The binder covered a largely helical surface of the GTP pyrophosphokinase YwaC from Streptococcus, where aliphatic side chains lay among small polar and charged ones, bordered by loops. All structures and outcomes described here were predicted by computation, and none was measured.

Target sequence: MMNQSHKKIVDGYSDSRGSYEDCLNYVENTVKNIIKSQSINVHEIIGRVKTVESLEGKVKRKNYSNLAEITDLCGIRIITYFSDDVDKIAELISQEFEVDIANNVDKRKSEDPTKFGYVSLHYVISLKEDRSPKLLYDKFKDIKLEIQIRTVMQHAWAEIEHDLGYKSKEDIPDKYTRQFSILAGLIELADDNFVQLKNNIVNYEKEAKEKLANLKAELPIDRTTLETYIKEDQFYDDCLSEVIQALNSIKCNTTINIPLLSSLIQRLKELGLRTIDDVDELLKKYIDVYIRTLKKRDISDLKAISILTPLLTITSVLISADSVRISDGEFEELSAEIY

Starting minibinder, 94 residues: SSDDYDNMTDEELLEELVNLYDEFSFLKERSSKTVNRRLREQSDSDEEKEEIDREYNEKMEKIEYLKSKVEEAKKNFNREDTVKLLDEIIDFMM

Structure prediction before any mutation:
Amino acid sequence: MMNQSHKKIVDGYSDSRGSYEDCLNYVENTVKNIIKSQSINVHEIIGRVKTVESLEGKVKRKNYSNLAEITDLCGIRIITYFSDDVDKIAELISQEFEVDIANNVDKRKSEDPTKFGYVSLHYVISLKEDRSPKLLYDKFKDIKLEIQIRTVMQHAWAEIEHDLGYKSKEDIPDKYTRQFSILAGLIELADDNFVQLKNNIVNYEKEAKEKLANLKAELPIDRTTLETYIKEDQFYDDCLSEVIQALNSIKCNTTINIPLLSSLIQRLKELGLRTIDDVDELLKKYIDVYIRTLKKRDISDLKAISILTPLLTITSVLISADSVRISDGEFEELSAEIY
Amino acid sequence: SSDDYDNMTDEELLEELVNLYDEFSFLKERSSKTVNRRLREQSDSDEEKEEIDREYNEKMEKIEYLKSKVEEAKKNFNREDTVKLLDEIIDFMM
């Protein structure tokens, strides 16, 4: 039988649950907007409000004095792809909301790295007066929310533990604690390596841009290097400008169609090209005859071309010839037959 | 595949379809017409001319088919159908 204090808490929550739902909607939308404004790609943002039945069970197990002591009445779970984004989002949350230091738990910091641990960032927050619309602050200032921030890997681990019925490491039978610790370590290693892979890809893009000036022969033909060449290389841009002028100042669609780029990469490799220097040399060899063929065509009705068009059309002729070494006359004959 | 276009909105995807079709149809139609005329002028027999015309008509039929599918996509957009149509256009361009 619940005592009068417990019944008062449950009844108070039941009466005010709508306010918790409204506050959650505001906070969830605010969180979505600040994450989007920083161009952070997240897997999912999930909000929930505790049911009256769930609160009743919790109040019976714990000795709360009032509703304000209960910090998990509503909450938001943010699932990221990369673990460095957890820290970025945590900082954004701290700037936008009041973080309740007394109730915060950073479960990512294990004192014993050889032991199984639940890994997640867990904030208790409330509205910040100077960041919130006055009416909403006055309405929701006493409401606290939990914000959990996890990677997809950490979330998968948490869901598996929950499905197995384990909520803490004390629930795990002693003979399986080593296996659980190994699994937690593998998940941590995977998260670290995903961040490293992301950083390596960003560094590769930066390296490709830097090498375009003088070191094109060091750049293999792949999606990153070819896209960088097409978008960033001055000679390619000059060629594109001449093509546009030859086509009577036609508009160029600068959005790269990825499947089309992949097909172009395959063509370049089939022609025996291996590096961006090979692509640049191919373009240098054939651009003048290509432009001459364009000027002979009646093209007055064409509205736009792709940024890929110079390479697509030149490679089409060379694939037809089955050679990267043909004369201007041969190029003109094959171009007329294809285009 | 549909995954390649996950970062595009439905509007952006439809715009991409229209832009690729317009470039493709313009270049292929004019080129095919010119090639057909030249090959016929150089042909010595009615059998050669019939083969030349059949190849031309097949290309024109494909262009008309793609045109009708693009117009249908403009009126009754379906994301999966649009991705498949983009793949068809790219295959025919290449």
């Amino acid at each position: 039988m619940m005592n009068q204090s417990h019944k008062k808490i449950v009844d108070g929550y039941s009466d005010s649950r709508g306010s918790y739902e409204d506050c959650l909607n505001y906070v969830e939308n605010t969180v979505k907007n600040i994450i989007k404004s920083q161009s952070i790609n997240v897997h999912e943002i999930i909000g929930r409000v505790k049911t009256v039945e769930s609160l009743e069970g919790k109040v019976k197990r714990k000795n709360y004095s009032n509703l304000a002591e209960i910090t998990d009445l509503c909450g938001i779970r943010i699932i990221t792809y990369f673990s460095d984004d957890v820290d970025k989002i945590a900082e954004l949350i701290s700037q936008e909301f009041e973080v309740d230091i007394a109730n915060n738990v950073d479960k990512r910091k294990s004192e014993d790295p050889t032991k199984f641990g639940y890994v997640s960032l867990h904030y208790v927050i409330s509205l910040k007066e100077d960041r919130s619309p006055k009416l909403l602050y006055d309405k929701f200032k006493d409401i606290k929310l939990e914000i959990q921030i996890r990677t997809v890997m950490q979330h998968a681990w948490a869901e598996i533990e929950h499905d197995l019925g384990y909520k803490s490491k004390e629930d795990i039978p002693d003979k399986y604690t080593r296996q659980f610790s190994i699994l937690a370590g593998l998940i941590e290693l995977a998260d670290d390596n995903f961040v490293q892979l992301k950083n390596n890809i960003v560094n590769y893009e930066k390296e490709a841009k830097e090498k375009l000036a003088n070191l094109k022969a060091e750049l293999p033909i792949d999606r990153t290097t070819l896209e960088t060449y097409i978008k960033e290389d001055q000679f390619y841009d000059d060629c594109l400008s001449e093509v546009i002028q030859a086509l009577n100042s036609i508009k160029c669609n600068t959005t790269i169609n990825i499947p089309l780029l992949s097909s172009l990469i395959q063509r370049l490799k089939e022609l025996g090209l291996r590096t961006i220097d090979d692509v640049d040399e191919l373009l240098k060899k054939y651009i003048d005859v290509y432009i001459r063929t364009l000027k002979k065509r009646d093209i007055s009705d064409l509205k736009a071309i792709s940024i890929l068009t110079p390479l697509l059309t030149i490679t089409s002729v060379l694939i037809s010839a089955d050679s990267v070494r043909i004369s201007d006359g041969e190029f003109e004959e094959l171009s007329a037959e294809i285009y | 595949s549909s995954d390649d276009y996950d970062n595009m909105t439905d509007e952006e995807l439809l715009e991409e379809l229209v832009n690729l079709y317009d470039e493709f149809s313009f270049l292929k139609e004019r080129s095919s017409k010119t090639v057909n005329r030249r090959l016929r002028e150089q042909s010595d027999s009615d059998e050669e001319k019939e083969e030349i015309d059949r190849e031309y008509n097949e290309k024109m039929e494909k262009i008309e088919y793609l045109k009708s599918k693009v117009e249908e996509a403009k009126k009754n957009f379906n994301r999966e159908d649009t991705v498949k149509l983009l793949d068809e256009i790219i295959d025919f361009m290449m």

At the start, the binder met the target mainly through its N-terminal loop, helix 1 and the C-terminal end of the chain. Each mutant was made from, and compared with, the best design so far, called the template.

## Mutant 1: E16Q, E23F, F26S

Binder E16 had hydrogen-bonded to target N253 and N257, and E23 to target T309 and the S306 backbone, while F26 lay against target I299. In this mutant, the predicted interaction was weakened. No reliable binding mode emerged, but phenylalanine could not have kept the hydrogen bonds of E23, one possible cost.

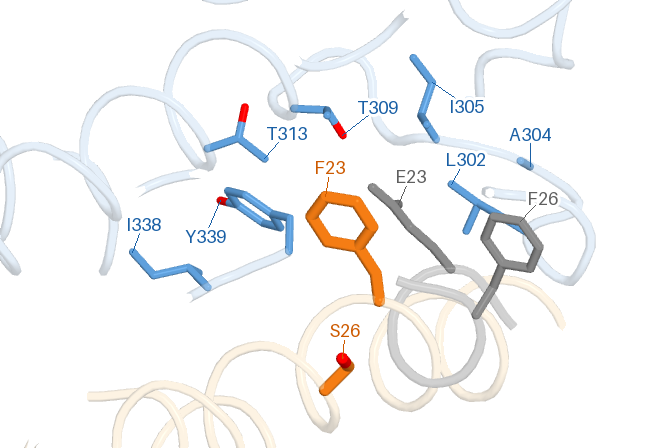
E23F and F26S near target I305, T309 and Y339, with old side chains gray, new ones orange and target residues blue. Dashes in these pictures mark polar contacts in a single prediction; the text counts only contacts that most of the models share.

## Mutant 2: E16Y, V35A, M94L

Binder E16 had bonded to the two target asparagines, V35 had grazed target E337, and M94 had nestled among target L260, S263, R267 and L312. The mutant was predicted to bind worse. Its placement was uncertain, although tyrosine may have fitted poorly between the asparagines.

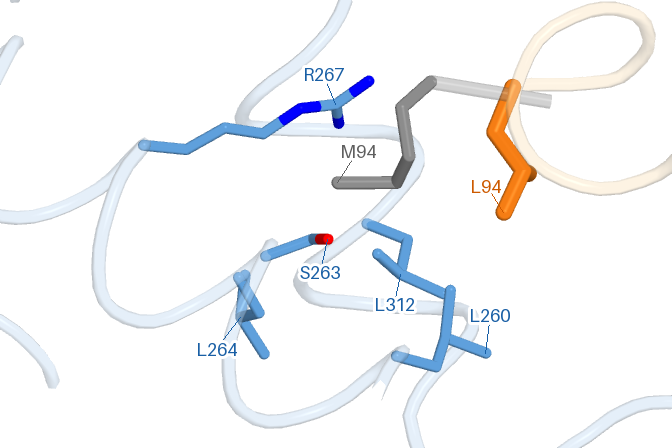
M94L beside target L260, S263, R267 and L312.

## Mutant 3: N19Q, R30H, M93E

Binder R30 had donated a hydrogen bond to the target backbone at D298, whereas N19 and M93 only brushed target N253 and R267, respectively. This was a weaker predicted binder than the template. Histidine may have been too short to reach that backbone, but no dependable structure was available to show it.

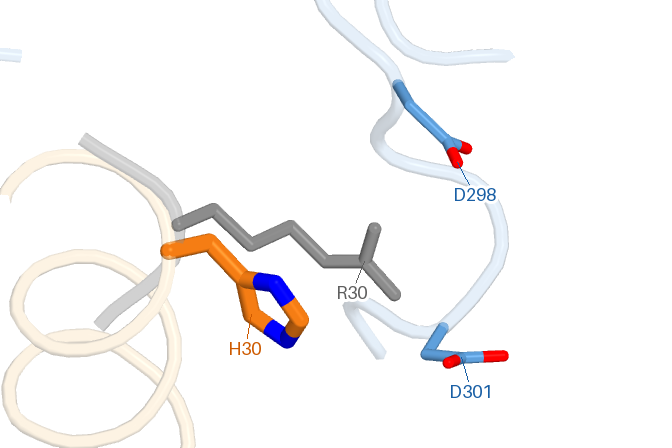
R30H beside target D298 and D301.

## Mutant 4: E16W, N19D, R38N

Of these binder residues, only E16 had been firmly engaged, with target N253 and N257; N19 skimmed target N253, and R38 target E337. The computed outcome, relative to the template, was a loss. The new contacts could not be assigned, but replacing a carboxylate with a bulky indole plausibly disrupted bonding to the asparagines.

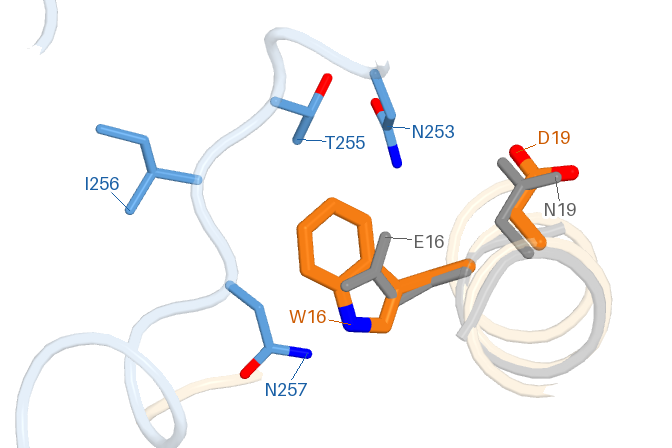
E16W and N19D near target N253, T255 and N257.

## Mutant 5: Y5E, L20Y, E23W

Binder Y5 had hydrogen-bonded to target N257 and rested on P259, L20 had lightly met target N257 and L260, and E23 had bonded to target S306 and T309. With these mutations, modelled binding dropped. The complex was poorly defined, perhaps because two hydrogen-bonding side chains had been replaced at once.

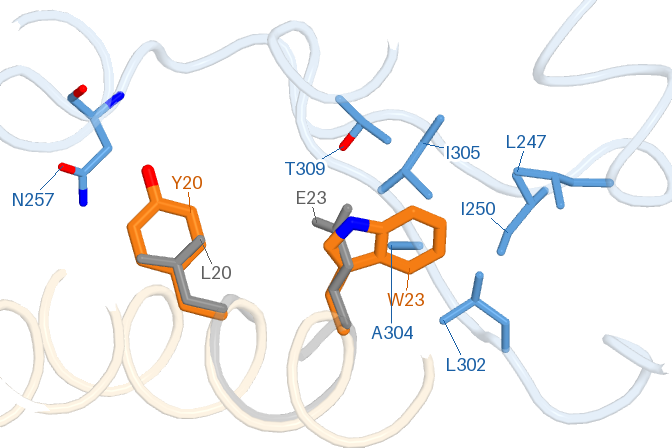
E23W and L20Y near target N257, I305 and T309.

## Mutant 6: Y5T, R38G, M93Y

Binder Y5 had lain against target N257 and P259, while R38 and M93 made marginal contact with target E337 and R267, respectively. The mutations undermined the predicted interaction, and the starting design remained the template. No trustworthy arrangement was found; threonine's shorter reach and glycine's tendency to loosen helices were both possible causes.

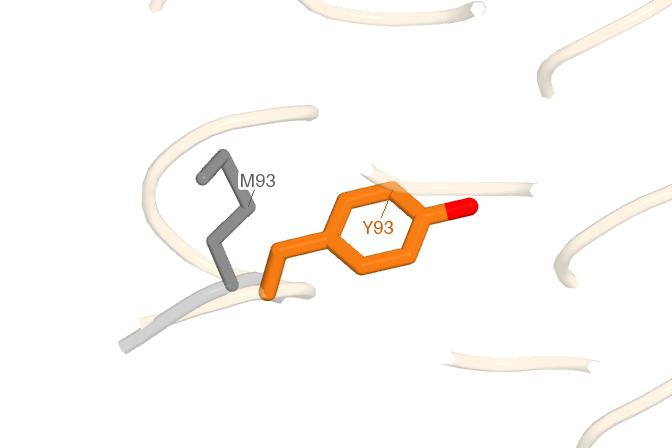
M93Y on the binder, with no target residue near enough to be drawn.

## Mutant 7: F26L, R30E, T34V

Along binder helix 1, F26 had touched target I299 and R30 the target backbone at D298, while T34 had no steady partner. In this mutant, the predicted interaction was greatly strengthened, and all three mutations were carried forward.

V34 packed against target L334, E337 and I338, and E30 against I338, whereas L26 only grazed target R297. Binder V35 also gained contact with target S320 and V324, and binder R38 with V324. Valine resembles threonine with a methyl in place of the hydroxyl, so it probably suited this partly nonpolar patch better, although its contribution was not separated from the other two.

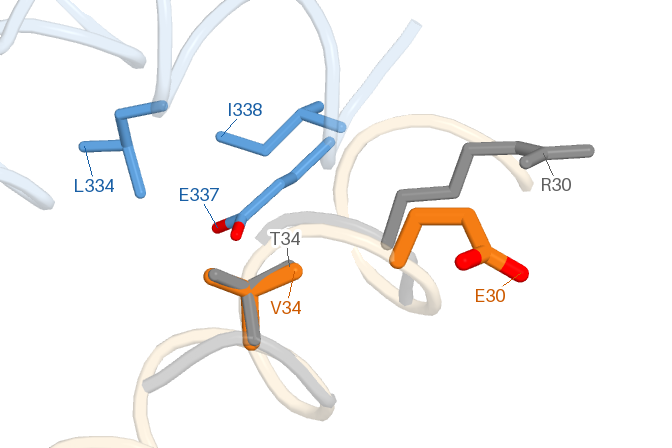
T34V and R30E beside target L334, E337 and I338.

## Mutant 8: L27V, V34K, V35F

In the new template, binder L27 lay on target T313 and Y339, V34 on target L334, E337 and I338, and V35 on target S320 and V324. The mutant was predicted to bind far worse and could not be placed reliably. A shortened side chain at 27, a charge at 34 or a large ring at 35 could each have spoiled the packing.

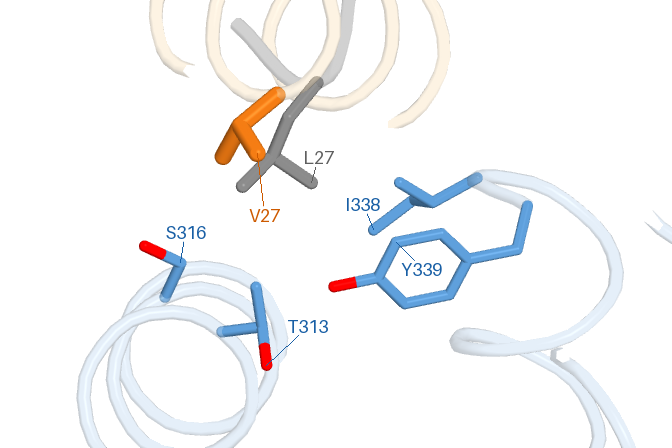
L27V beside target T313, S316 and Y339.

## Mutant 9: F24L, S31D, D87E

Binder F24 had contacted target L312, and S31 target I338; D87 had no lasting target contact. The result was a far weaker predicted binder than the template. Its geometry was unresolved, but pressing aspartate's charge against an isoleucine was a plausible liability.

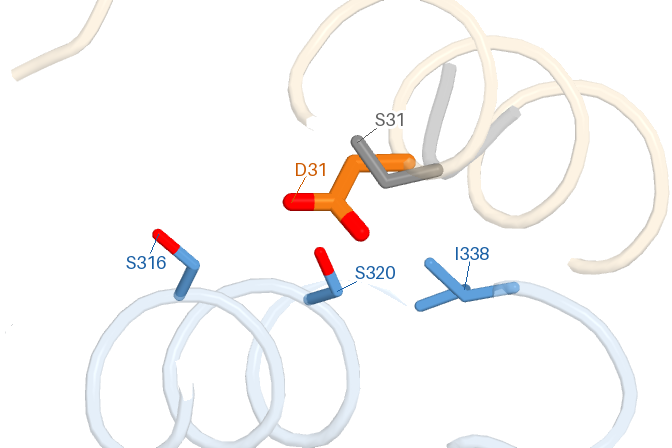
S31D near target S316, S320 and I338.

## Mutant 10: F24L, E30R, R38K

Binder F24 had rested on target L312 and E30 on target I338, while R38 lay across target V324 and formed salt bridges with E333 and E337. The computed outcome was a gain, and this mutant became the template.

L24 only brushed target L260 and L312. The restored R30 kept the I338 contact but came near the like charge of target R297, and K38 retained V324 and the E333 bridge alone. Binder L26 gained contact with target L302. These mixed changes did not readily explain the gain. They did show that F24L could be tolerated, which cast more suspicion on S31D in the preceding mutant.

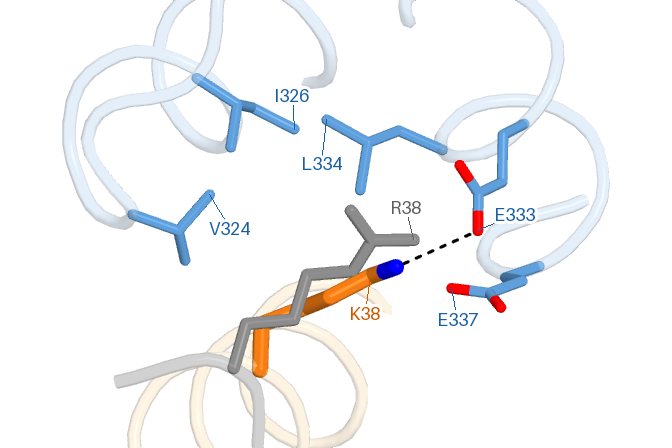
R38K beside target V324, E333 and E337.

## Mutant 11: D4M, Y5Q, V34K

Binder D4 and Y5 had leaned on target P259, with Y5 also bonding to N257, and V34 had sat against target E337 and I338. With these mutations, modelled binding dropped sharply. No credible complex emerged. Lysine at 34 had again accompanied a large loss, suggesting that nearby E337 did not make this a good place for a positive charge, though the loop mutations may also have mattered.

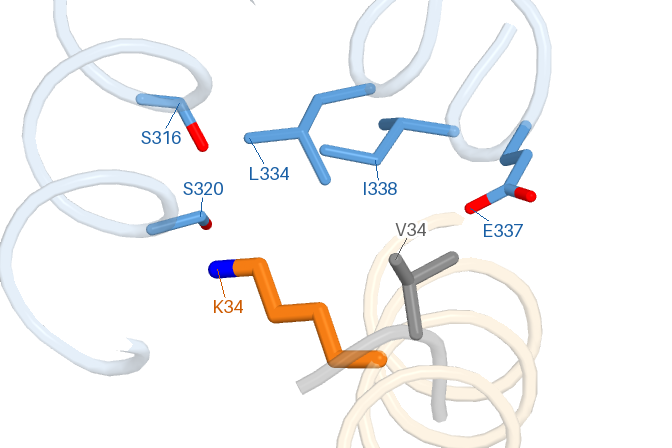
V34K near target L334, E337 and I338.

## Mutant 12: L27F, V34K, K38N

Binder L27 had covered target T313 and Y339, V34 target E337 and I338, and K38 target V324 and E333. The mutations severely undermined the predicted interaction. The new contacts were uncertain; V34K remained a suspect, but a rigid ring at 27 and a short amide at 38 could also have loosened helix 1 from the target.

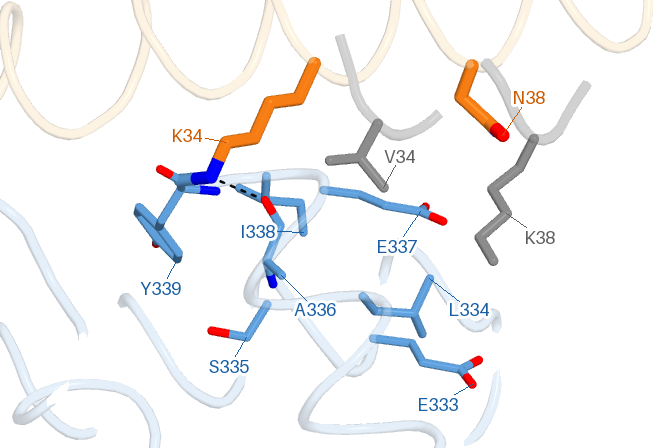
V34K and K38N near target E333, E337 and I338.

## Mutant 13: L27W, K38N, Q42Y

Binder L27 had met target T313 and Y339, K38 had paired with target E333, and Q42 had hydrogen-bonded to the target backbone at V324. In this mutant, the predicted interaction was greatly weakened. Without a dependable structure, crowding by tryptophan and loss of the glutamine's hydrogen bond remained conjectures.

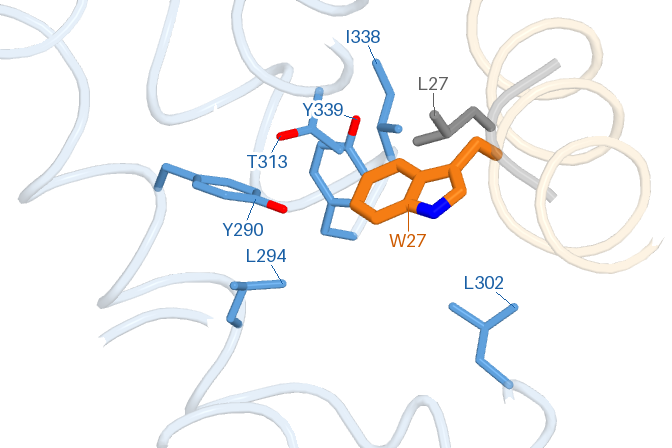
L27W among target L302, T313 and Y339.

## Mutant 14: E15D, L26V, V34G

Binder E15 had formed a salt bridge with target K251, L26 had touched target L302, and V34 had abutted target E337 and I338. The mutant was predicted to bind far worse, with no well-defined orientation. All three mutations reduced reach, and glycine may have both emptied the contact at 34 and destabilized the helix.

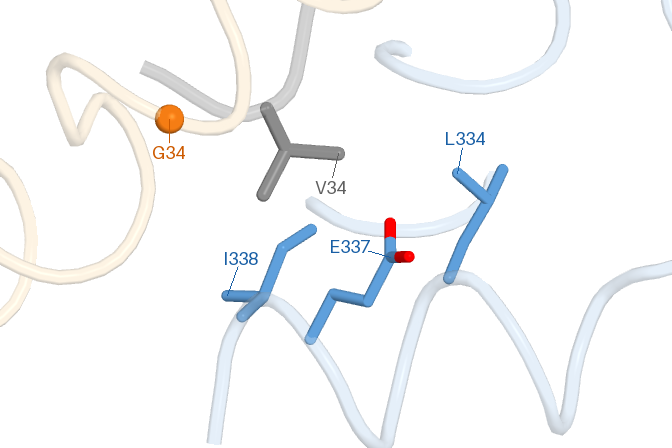
V34G beside target L334, E337 and I338.

## Mutant 15: L17A, L27M, M94L

Binder L17 had no steady target contact, L27 lay on target T313 and Y339, and M94 sat among target L260, S263, L264, R267 and L312. This binder was predicted to be comparable to the template, which was retained.

A17 still lacked a target partner. M27 kept both contacts and added target L312, probably because flexible methionine could adapt to a leucine site. L94 lost L264 and R267, including a backbone hydrogen bond to the latter, and binder K38 traded its E333 salt bridge for contact with target L334. The changes may have been minor or may have cancelled.

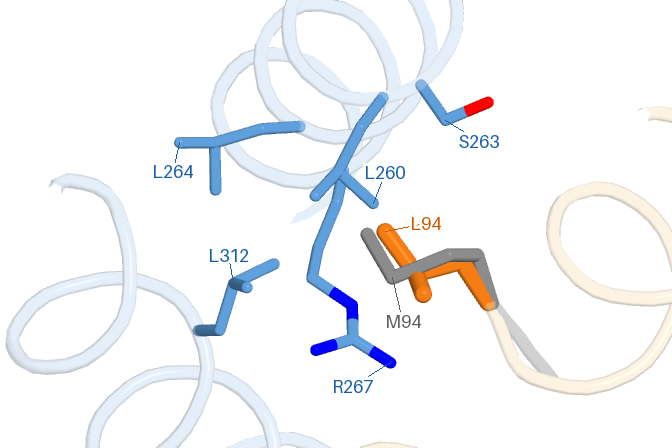
M94L among target L260, L264, R267 and L312.

## Mutant 16: Y5F, R30D, S68K

Binder Y5 had hydrogen-bonded to target N257, R30 had lain on target I338 near R297, and S68, in helix 2, had no steady target partner. The computed outcome was a large loss, and the complex could not be modelled reliably. Removal of the tyrosine hydroxyl or aspartate's short reach may have been responsible. Negative charge at 30 was an insufficient explanation, since an earlier template had carried glutamate there.

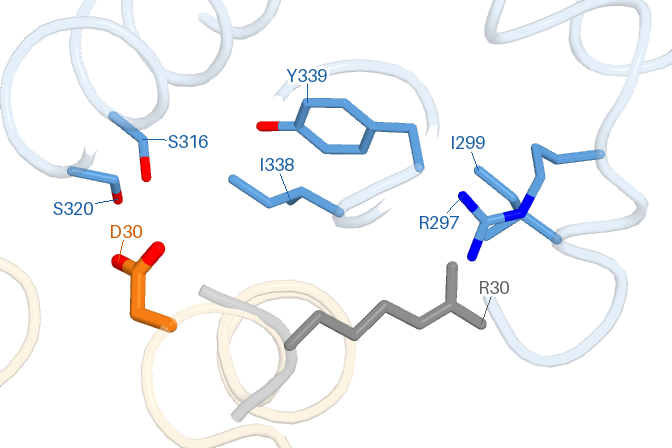
R30D near target R297, I299 and I338.

## Mutant 17: L27E, R30K, K38L

Binder L27 had packed against target T313 and Y339, R30 against target I338, and K38 against target V324 while pairing with E333. With these mutations, modelled binding fell steeply. No firm contacts could be assigned, but the cost of burying a carboxylate at 27 was a reasonable suspicion.

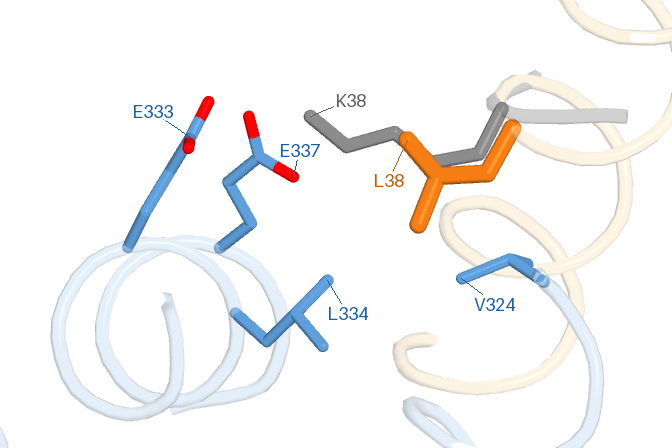
K38L beside target V324, E333 and L334.

## The preferred interface

The best design was mutant 10, predicted to bind far better than the start. It carried F24L, F26L, T34V and R38K, with position 30 returned to arginine.

Final sequence: SSDDYDNMTDEELLEELVNLYDELSLLKERSSKVVNRKLREQSDSDEEKEEIDREYNEKMEKIEYLKSKVEEAKKNFNREDTVKLLDEIIDFMM

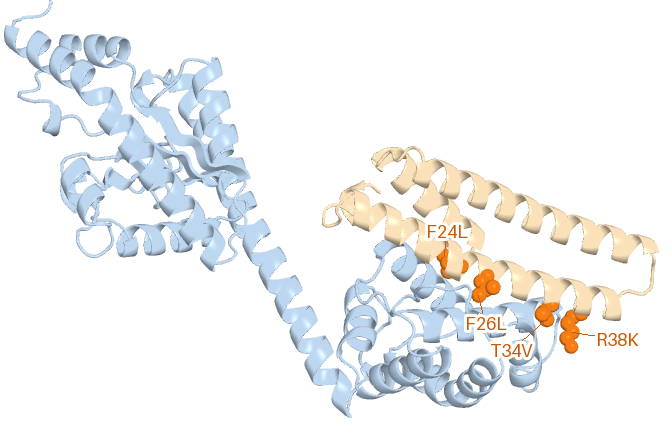
The final complex, with the target pale blue, the binder pale orange and side chains that differ from the start as orange spheres.

The predictions favored a helix 1 face with compact side chains at its center: leucine or methionine at binder position 27 against target T313 and Y339, serine at 31 against target I338, and valines at 34 and 35 against target I338 and V324, respectively. Long side chains flanked them, with arginine or glutamate at 30 and lysine or arginine at 38. Binder R37 paired with target E337, while L39 and Q42 engaged target V324.

Elsewhere, the favored design kept hydrogen bonds from binder Y5 and E16 to the target's N253–N257 stretch and from E23 to target S306 and T309, along with the salt bridge from E15 to target K251. Nonpolar binder I90 and M94 covered the area around target L260, where leucine at 94 was tolerated in one combination.

Because mutations always came in threes, each individual preference remained an inference. Within that limit, the predictions disfavored lysine or glycine at binder position 34, valine, aromatic rings or glutamate at 27, aspartate at 31, and replacement of the hydrogen-bonding residues at 5, 16 and 23.